Editing a minibinder against glutathione-specific gamma-glutamylcyclotransferase

The binder covers a surface made mostly of loops, mixing aromatic and charged side chains, on glutathione-specific gamma-glutamylcyclotransferase from a Rhodospirillaceae bacterium. All structures and binding outcomes here are computer predictions, not measurements.

Target: MSGNDVWVFGYASLMWRPGFDHLDIVPARLFGYHRALCVYSFLYRGTPDNPGLVAGLLPGGSCQGKAIRVAGNNWDAVRSYLHEREMIYNVYIPKWMKARVKGRMTPVYGFIANPNHEQYAGYLSEDETARLIATGNGQQGSGLEYVENTVNHLLELGIDDRGLRRIHQLATTTKLP

Starting binder: MSKEEKELIELLEKMKKAKDPDELIRIITKVYKIGPEPNREIVQEVIDLWEEKVKGKPLGEFD

Backbone model:
């Protein structure tokens, strides 16, 4: 492993759709942040009248995800791609963090939710989170579909996010006729 | 005129001038948090402008 290689941390779509050349994708646990539905969605999973929510990283706890190894000579290109992908609205900010990768505490590059951005929903209650997920529907589909797909992808990768499953369960019950 | 209605008017004027994607989403988020009760017509006008300005543009991924 080259000492110039960079590890990128994925907690959601990056794990199943990295979108860039990489040398390896392995299990990793990020410390200090956890996955949550903490960003309003006004276009993809909701509308301005009836927003949805999408995933982000909030302070506290840890997060099971993937570390994606990028060759050092390709890092500038991949970083530019990630910034275009994740920062068009500045609701996510880049950060060097620490994750356990292959049994070793390792610097990883990733994106956390920006608490100073208006689109930051923060620490919503389970009931409010479930309500927004149950009712949001946007250009890429419903919030319920988004959460269901995210939970299923995580499970296929061996990650059981119990909080996210709880939200899906509550949202399904709220939507019942 | 309520404070919230004055805020909606100011956000409408900002939306008319806004071009930057980050500014667009910040404005629509503030309008959502205020809600339609102070003036439903202004809220709808801001939403209509926002939809026109984001129309057909490729947007980044969230998450």
């Amino acid at each position: 492993m080259s000492g110039n290689d960079v590890w990128v941390f994925g907690y959601a779509s990056l794990m199943w759709r990295p979108g860039f050349d990489h040398l390896d994708i392995v299990p990793a646990r990020l410390f200090g942040y956890h996955r949550a539905l903490c960003v309003y969605s006004f276009l993809y999973r909701g509308t301005p009248d009836n927003p949805g929510l999408v995933a982000g990283l909030l302070p506290g706890g840890s997060c099971q995800g993937k570390a994606i190894r990028v060759a050092g000579n390709n890092w500038d290109a991949v970083r530019s791609y990630l910034h275009e992908r994740e920062m068009i609205y500045n609701v996510y900010i880049p950060k060097w963090m620490k994750a356990r990768v292959k049994g070793r505490m390792t610097p990883v590059y990733g994106f956390i939710a920006n608490p100073n951005h208006e689109q930051y929903a923060g620490y919503l209650s389970e009931d409010e989170t479930a309500r927004l997920i149950a009712t949001g529907n946007g250009q890429q589909g419903s919030g319920l579909e988004y959460v269901e797909n995210t939970v299923n992808h995580l499970l296929e990768l061996g990650i059981d996010d119990r909080g996210l499953r709880r939200i899906h369960q509550l949202a399904t019950t709220t939507k019942l006729p | 005129m309520s404070k919230e209605e004055k805020e909606l008017i100011e956000l409408l004027e900002k939306m008319k001038k806004a071009k930057d994607p980050d500014e667009l989403i910040r404005i629509i988020t503030k309008v959502y948090k205020i809600g339609p009760e102070p003036n439903r017509e202004i809220v709808q006008e801001v939403i209509d402008l926002w939809e026109e300005k984001v129309k057909g543009k490729p947007l980044g991924e969230f998450d």

The 63-residue binder meets the target through its second and third helices and its C-terminal tail. Each trial edits the working design, meaning the best so far, and is compared with it.

Q: What would you expect D63L, at the tail's tip, to do to binding?

A: Probably weaken it greatly. The aspartate's side chain hydrogen-bonds to target S13 and Y146, which leucine's cannot do. That may explain the loss, though the variant cannot be placed reliably on the target.

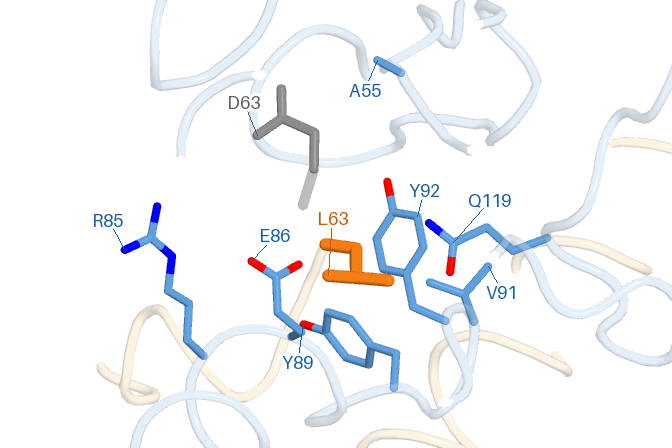
D63L overlaid on the earlier pose near target R85, E86 and Y92, with the old side chain gray, the new one orange and target residues blue. In every panel, a dashed line is a polar contact in that particular model; only those that persist from model to model count as bonds in the text.

Q: True or false: R26N with G60V changes predicted binding very little.

A: False; predicted binding deteriorates sharply. Binder R26, in the second helix, forms a salt bridge with target E118, and the backbone of tail residue G60 bonds to target Y44. Asparagine lacks the charge and valine restricts the backbone, so either could matter. No dependable pose emerges.

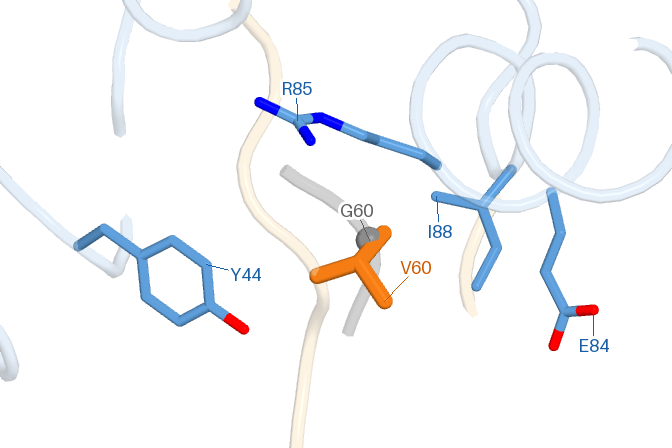
G60V with target Y44, E84, R85 and I88.

Q: What does I28T with D63E do to the modelled strength of the complex?

A: It weakens the modelled complex greatly, leaving the pose uncertain. Binder I28, in the second helix, rests against target F42 and P48, a nonpolar patch that may suit threonine poorly. Glutamate keeps the tip's charge but extends its reach. The effects cannot be separated.

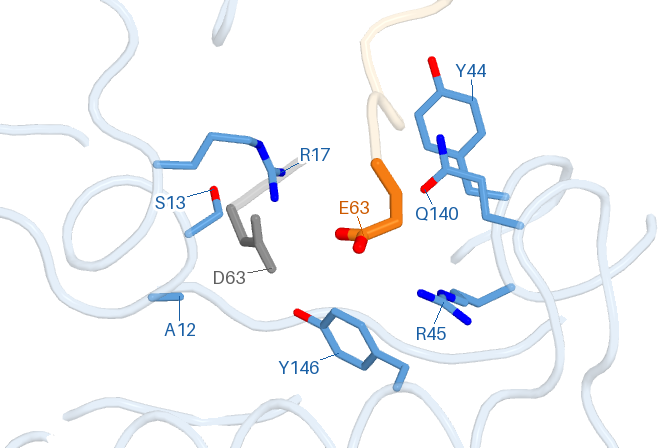
D63E overlaid on the earlier pose near target A12, S13, R17 and Y146.

Q: Does P21H make a better or a worse predicted binder?

A: A worse one, as predicted. The proline, at the start of the second helix, leans on target Y89. Histidine is larger and more polar and may disturb that fit, but its placement is too uncertain to tell.

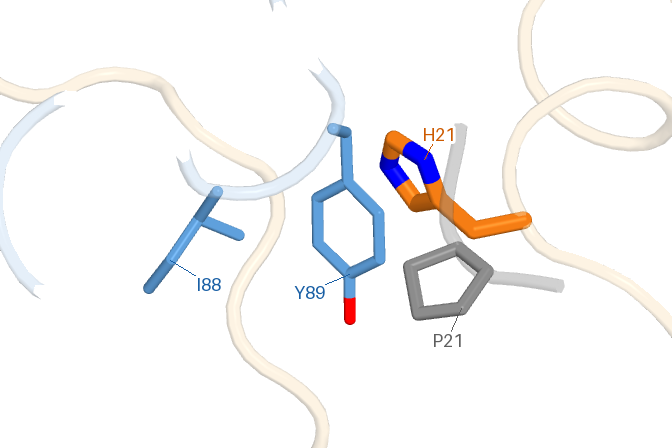
P21H with target I88 and Y89.

Q: What would you expect F62G, in the tail, to do to binding?

A: Probably strengthen it. The phenylalanine's contacts with target V39, V54, Y89 and Y92 vanish, while the glycine backbone bonds to target S13. Binder D63 gives up its bond to the S13 side chain and now hydrogen-bonds to the target backbone from Y11 through L14. A smaller, more flexible neighbor plausibly lets the tip settle there. F62G joins the working design.

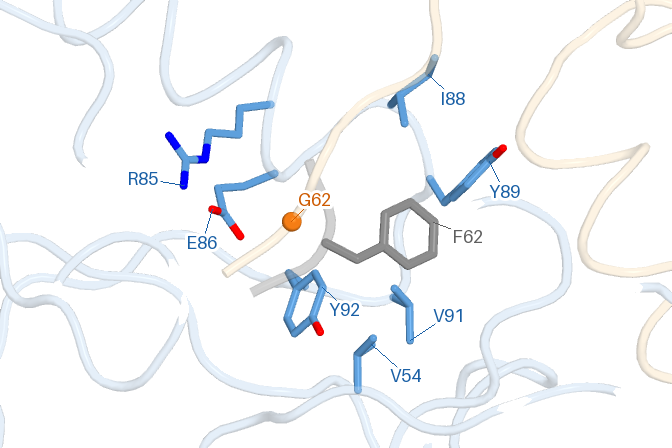
F62G with target V54, E86, Y89 and Y92.

Q: True or false: D22G with I25Y, both in the second helix, changes predicted binding very little.

A: False; predicted binding deteriorates. Binder D22 hydrogen-bonds to target N90 and H117, whereas glycine only grazes target Y89. The tyrosine keeps isoleucine's contacts with target F42 and Q119 but loses Y89. The salt bridges from binder R26 and K30 to target E118 also disappear. Either edit could be responsible.

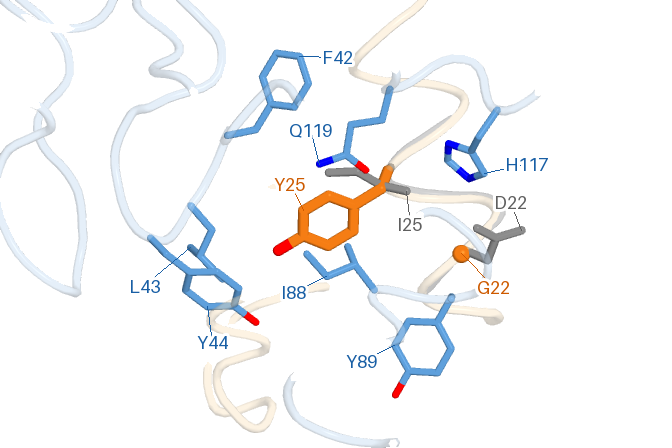
I25Y and D22G with target F42, Y89, H117 and Q119.

Q: What does D22W with Y32M do to the modelled strength of the complex?

A: It weakens the modelled complex severely, with no trustworthy pose. Tryptophan puts a bulky ring where aspartate bonds to target N90 and H117. Methionine removes the second-helix ring that lies against target Y40, F42 and P51. Both are plausible costs.

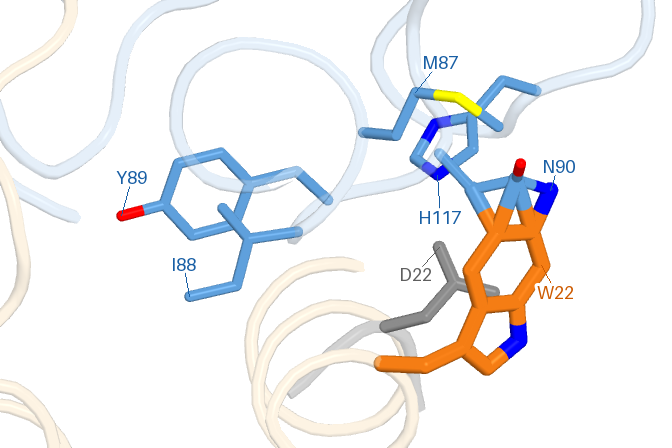
D22W with target Y89, N90 and H117.

Q: Does I28L make a better or a worse predicted binder?

A: Neither; the prediction stays comparable. Leucine covers target F42 and P48 as isoleucine does, suggesting that this patch accepts either nonpolar shape. The working design keeps I28.

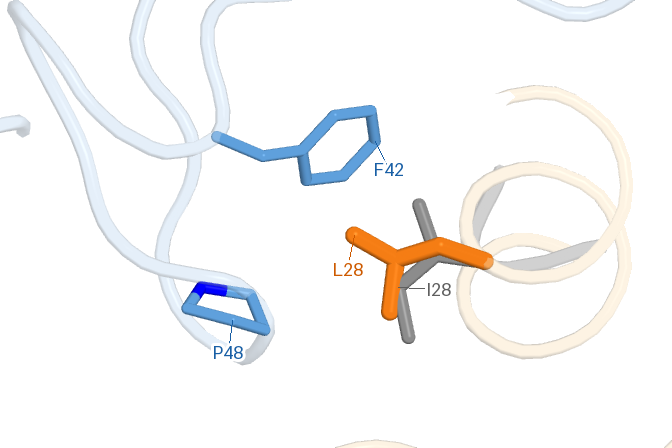
I28L with target F42 and P48.

Q: What would you expect K30N with G60L to do to binding?

A: Probably weaken it greatly, and no reliable pose results. Asparagine cannot keep the salt bridge from K30, in the second helix, to target E118. Binder G60 now only brushes target Y44, E84, R85 and I88, but its flexibility may matter. Both replacements of G60 fare badly, though neither is tested alone.

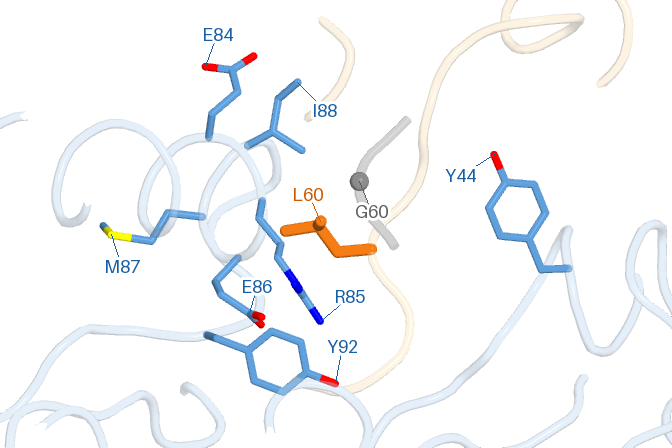
G60L with target Y44, E84, R85 and I88.

Q: True or false: W50F with D63Q changes predicted binding very little.

A: True, as predicted. In the third helix, phenylalanine keeps tryptophan's contact with target P48 but loses F42 and L43. Glutamine gives up the bonds to the target's Y11–L14 backbone and lies against Y11 and Y92. New contacts from binder I47, E51 and V54 to target D49, P48 and L43 may compensate. Neither edit is kept.

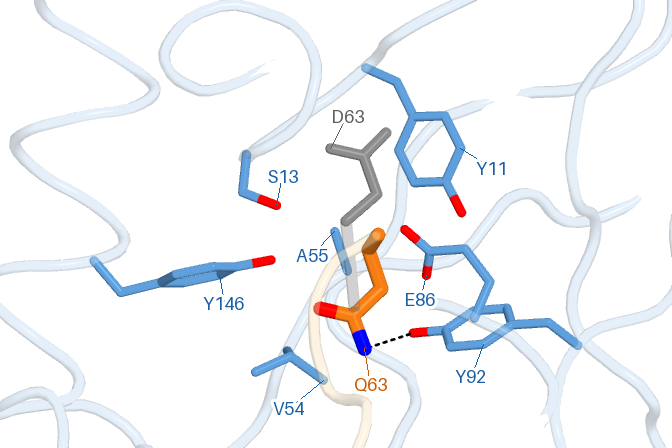
D63Q with target Y11, S13, E86 and Y92.

Q: What does D22G alone do to the modelled strength of the complex?

A: It weakens the modelled complex. The bonds to target N90 and H117 go, leaving faint contact with I88 and Y89, and binder D63 comes close to the like-charged target E86. Losing D22 could therefore account for the earlier decline alongside I25Y.

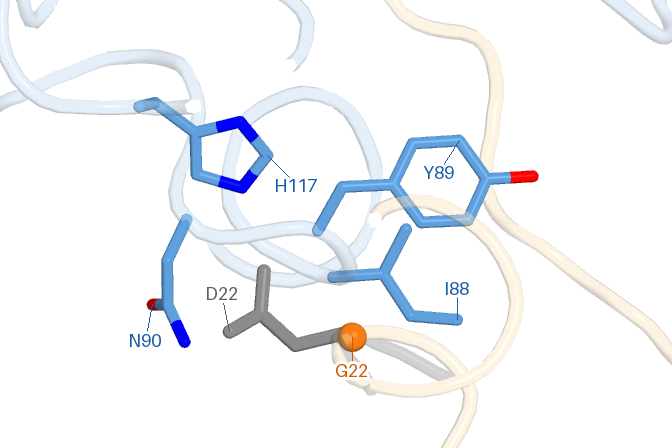
D22G with target I88, Y89, N90 and H117.

Q: Does D63I make a better or a worse predicted binder?

A: Neither; predicted binding is similar, and D63 stays. Isoleucine lacks the carboxylate, but its backbone bonds to target A12, S13 and L14, and it touches L14 and F111. The contrast with D63L suggests that the tip is more tolerant once position 62 is glycine.

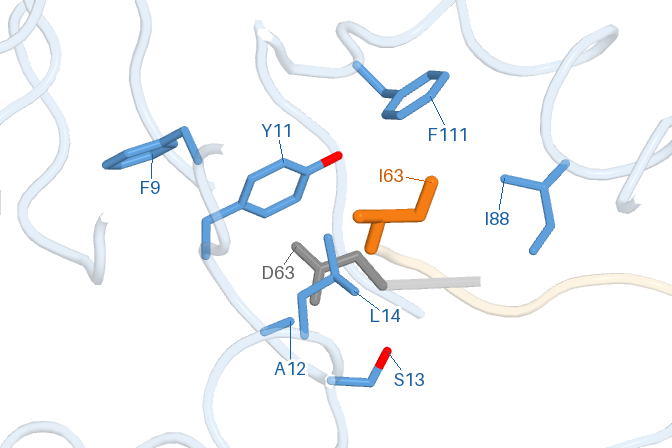
D63I with target A12, S13, L14 and F111.

Q: What would you expect D63F to do to binding?

A: Probably next to nothing, so it is not adopted. Phenylalanine's backbone bonds to target Y11, A12 and L14, and the residue nestles among Y11, L14, E86, Y92 and F111. These contacts seem to offset the lost carboxylate bonds.

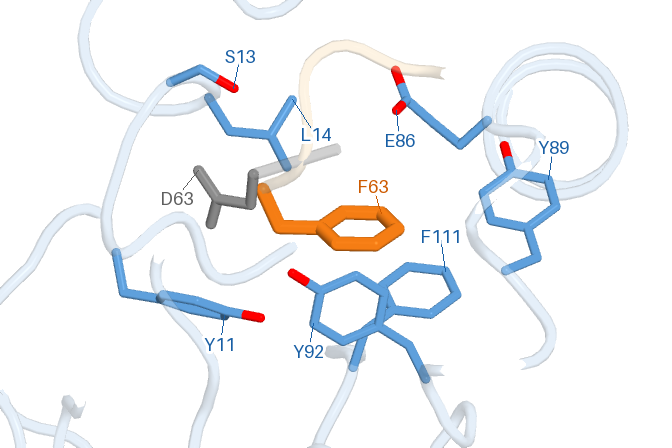
D63F with target Y11, L14, Y92 and F111.

Q: True or false: I25L with D63H changes predicted binding very little.

A: False; predicted binding falls steeply. Leucine keeps target Y89 and Q119 but loses F42, and binder D22 lets go of target N90. Histidine trades most bonds to the target's Y11–L14 backbone for bonds to E86 and Y92. The second helix may be seated less well, but neither edit is isolated.

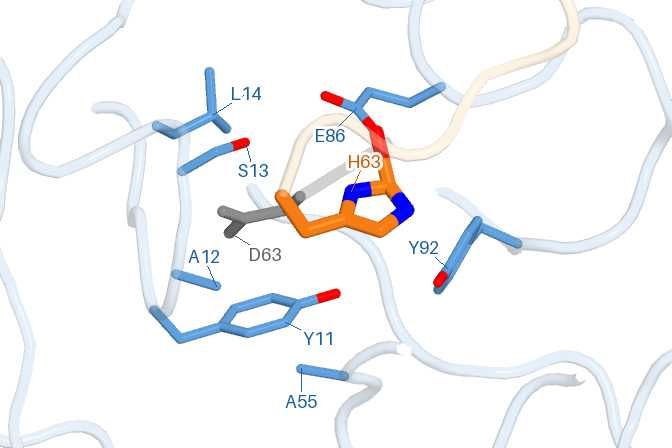
D63H with target S13, E86 and Y92.

Q: What does D63E alone do to the modelled strength of the complex?

A: Nothing notable in the model, and D63 remains. Glutamate preserves the charge and most bonds, including those to the backbone of target Y11, A12 and S13. This does not pin the earlier loss on I28T, because that variant still carried F62.

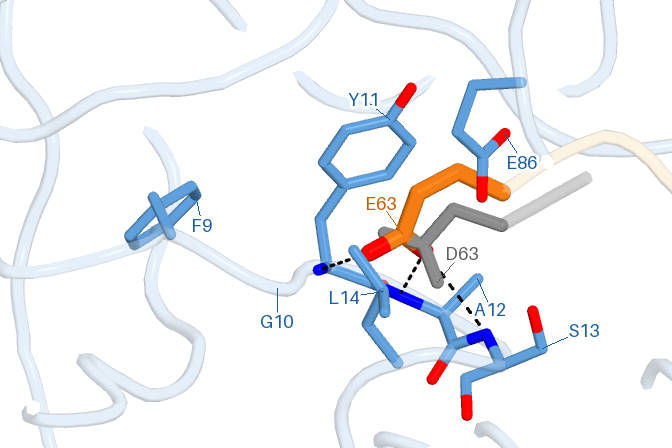
D63E with target G10, Y11, A12, S13 and L14.

Q: Does D22S make a better or a worse predicted binder?

A: A worse one, by prediction. Serine touches target Y89 but makes none of aspartate's bonds to N90 and H117, and binder W50 loses target L43. Together with D22G, this suggests the site needs aspartate's reach or charge.

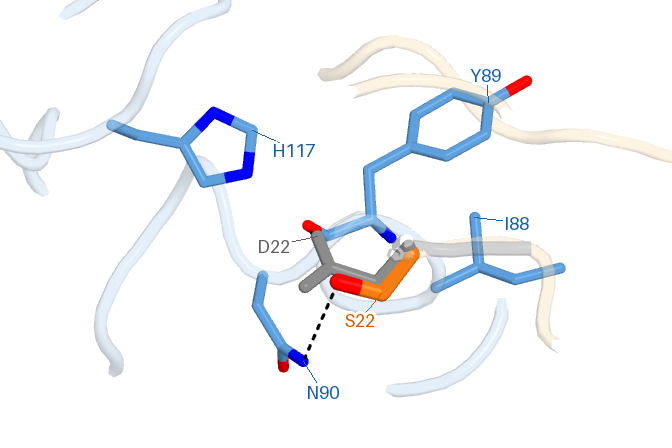
D22S with target Y89, N90 and H117.

Q: What would you expect T29A with D63H to do to binding?

A: Probably very little, and neither is retained. In the second helix, alanine keeps threonine's contacts with target F42 and E118, losing Q119. Histidine leaves the bonds to the target backbone behind, touching Y11 and bonding to E86. Its acceptance here casts suspicion on I25L in the earlier pairing, without proving it.

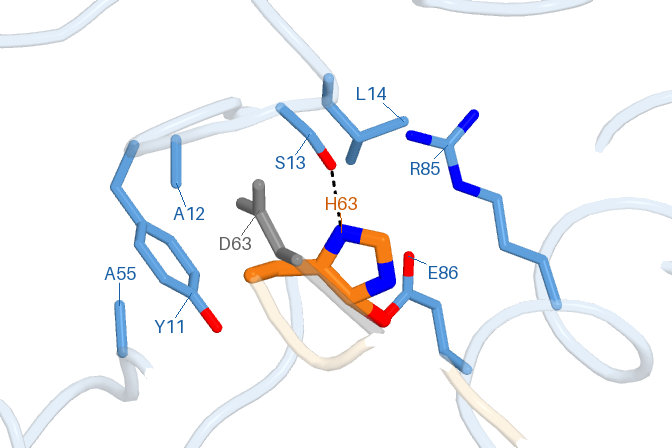
D63H with target Y11, S13 and E86.

Q: True or false: E23S with L59M changes predicted binding very little.

A: False; predicted binding improves, and both edits enter the working design. Position 23, in the second helix, has no steady target contact either way. In the tail, methionine keeps leucine's contact with target L43 and backbone bond to Y44, swaps I88 for contact with Y44 and Y89, and adds a backbone bond to Y89. Binder E61 gains a bond to target Q140, while binder D22 loses its bond to the N90 backbone. Methionine's flexible chain may fit between the tyrosines better, but E23S could also contribute.

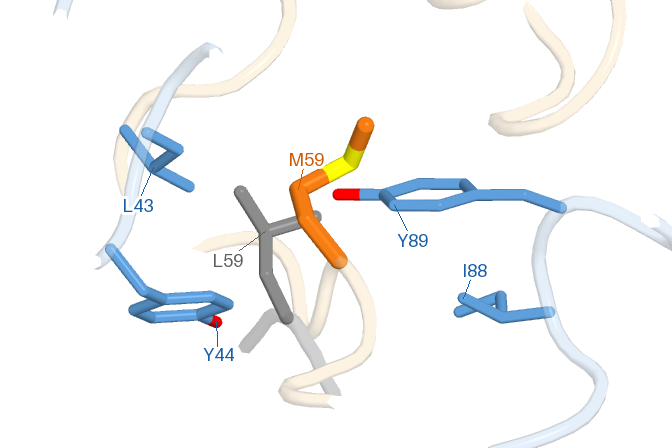
L59M with target L43, Y44, I88 and Y89.

The best design overall carries E23S, L59M and F62G. It is predicted to bind far better than the start, with a confidently modelled interface.

Final binder: MSKEEKELIELLEKMKKAKDPDSLIRIITKVYKIGPEPNREIVQEVIDLWEEKVKGKPMGEGD

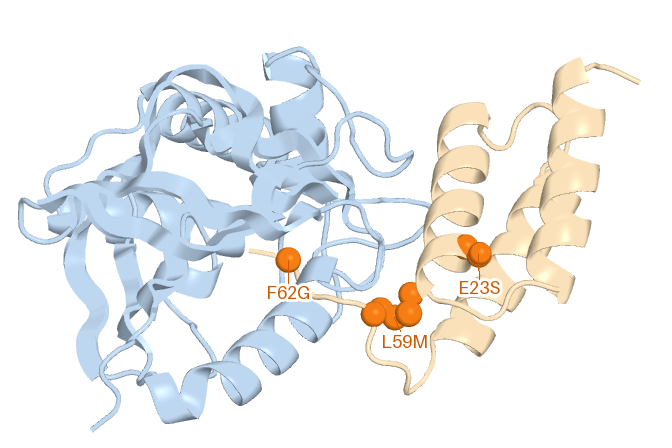
The final complex, with the target pale blue, the binder pale orange and side chains that differ from the start as orange spheres.

Along the helices, the predictions favor nonpolar cover for target F42, P48 and Y89: proline at binder position 21, isoleucine at 25, isoleucine or leucine at 28, and aromatic rings at 32 and 50. They favor aspartate at 22 for target N90 and H117, and positive side chains at 26 and 30 for target E118. The evidence for 25, 26, 30, 32 and 50 rests on contacts and paired edits only.

In the tail, they favor glycine at 62 and, less certainly, methionine at 59 and glycine at 60. Binder E61, never edited, forms salt bridges with target R17 and R85. With G62 present, position 63 accepts acidic or bulky nonpolar side chains, though none tried beats aspartate. The predictions argue against shrinking D22, putting histidine at 21 or keeping phenylalanine at 62, and urge caution about adding bulk at 60 or removing the charges facing target E118.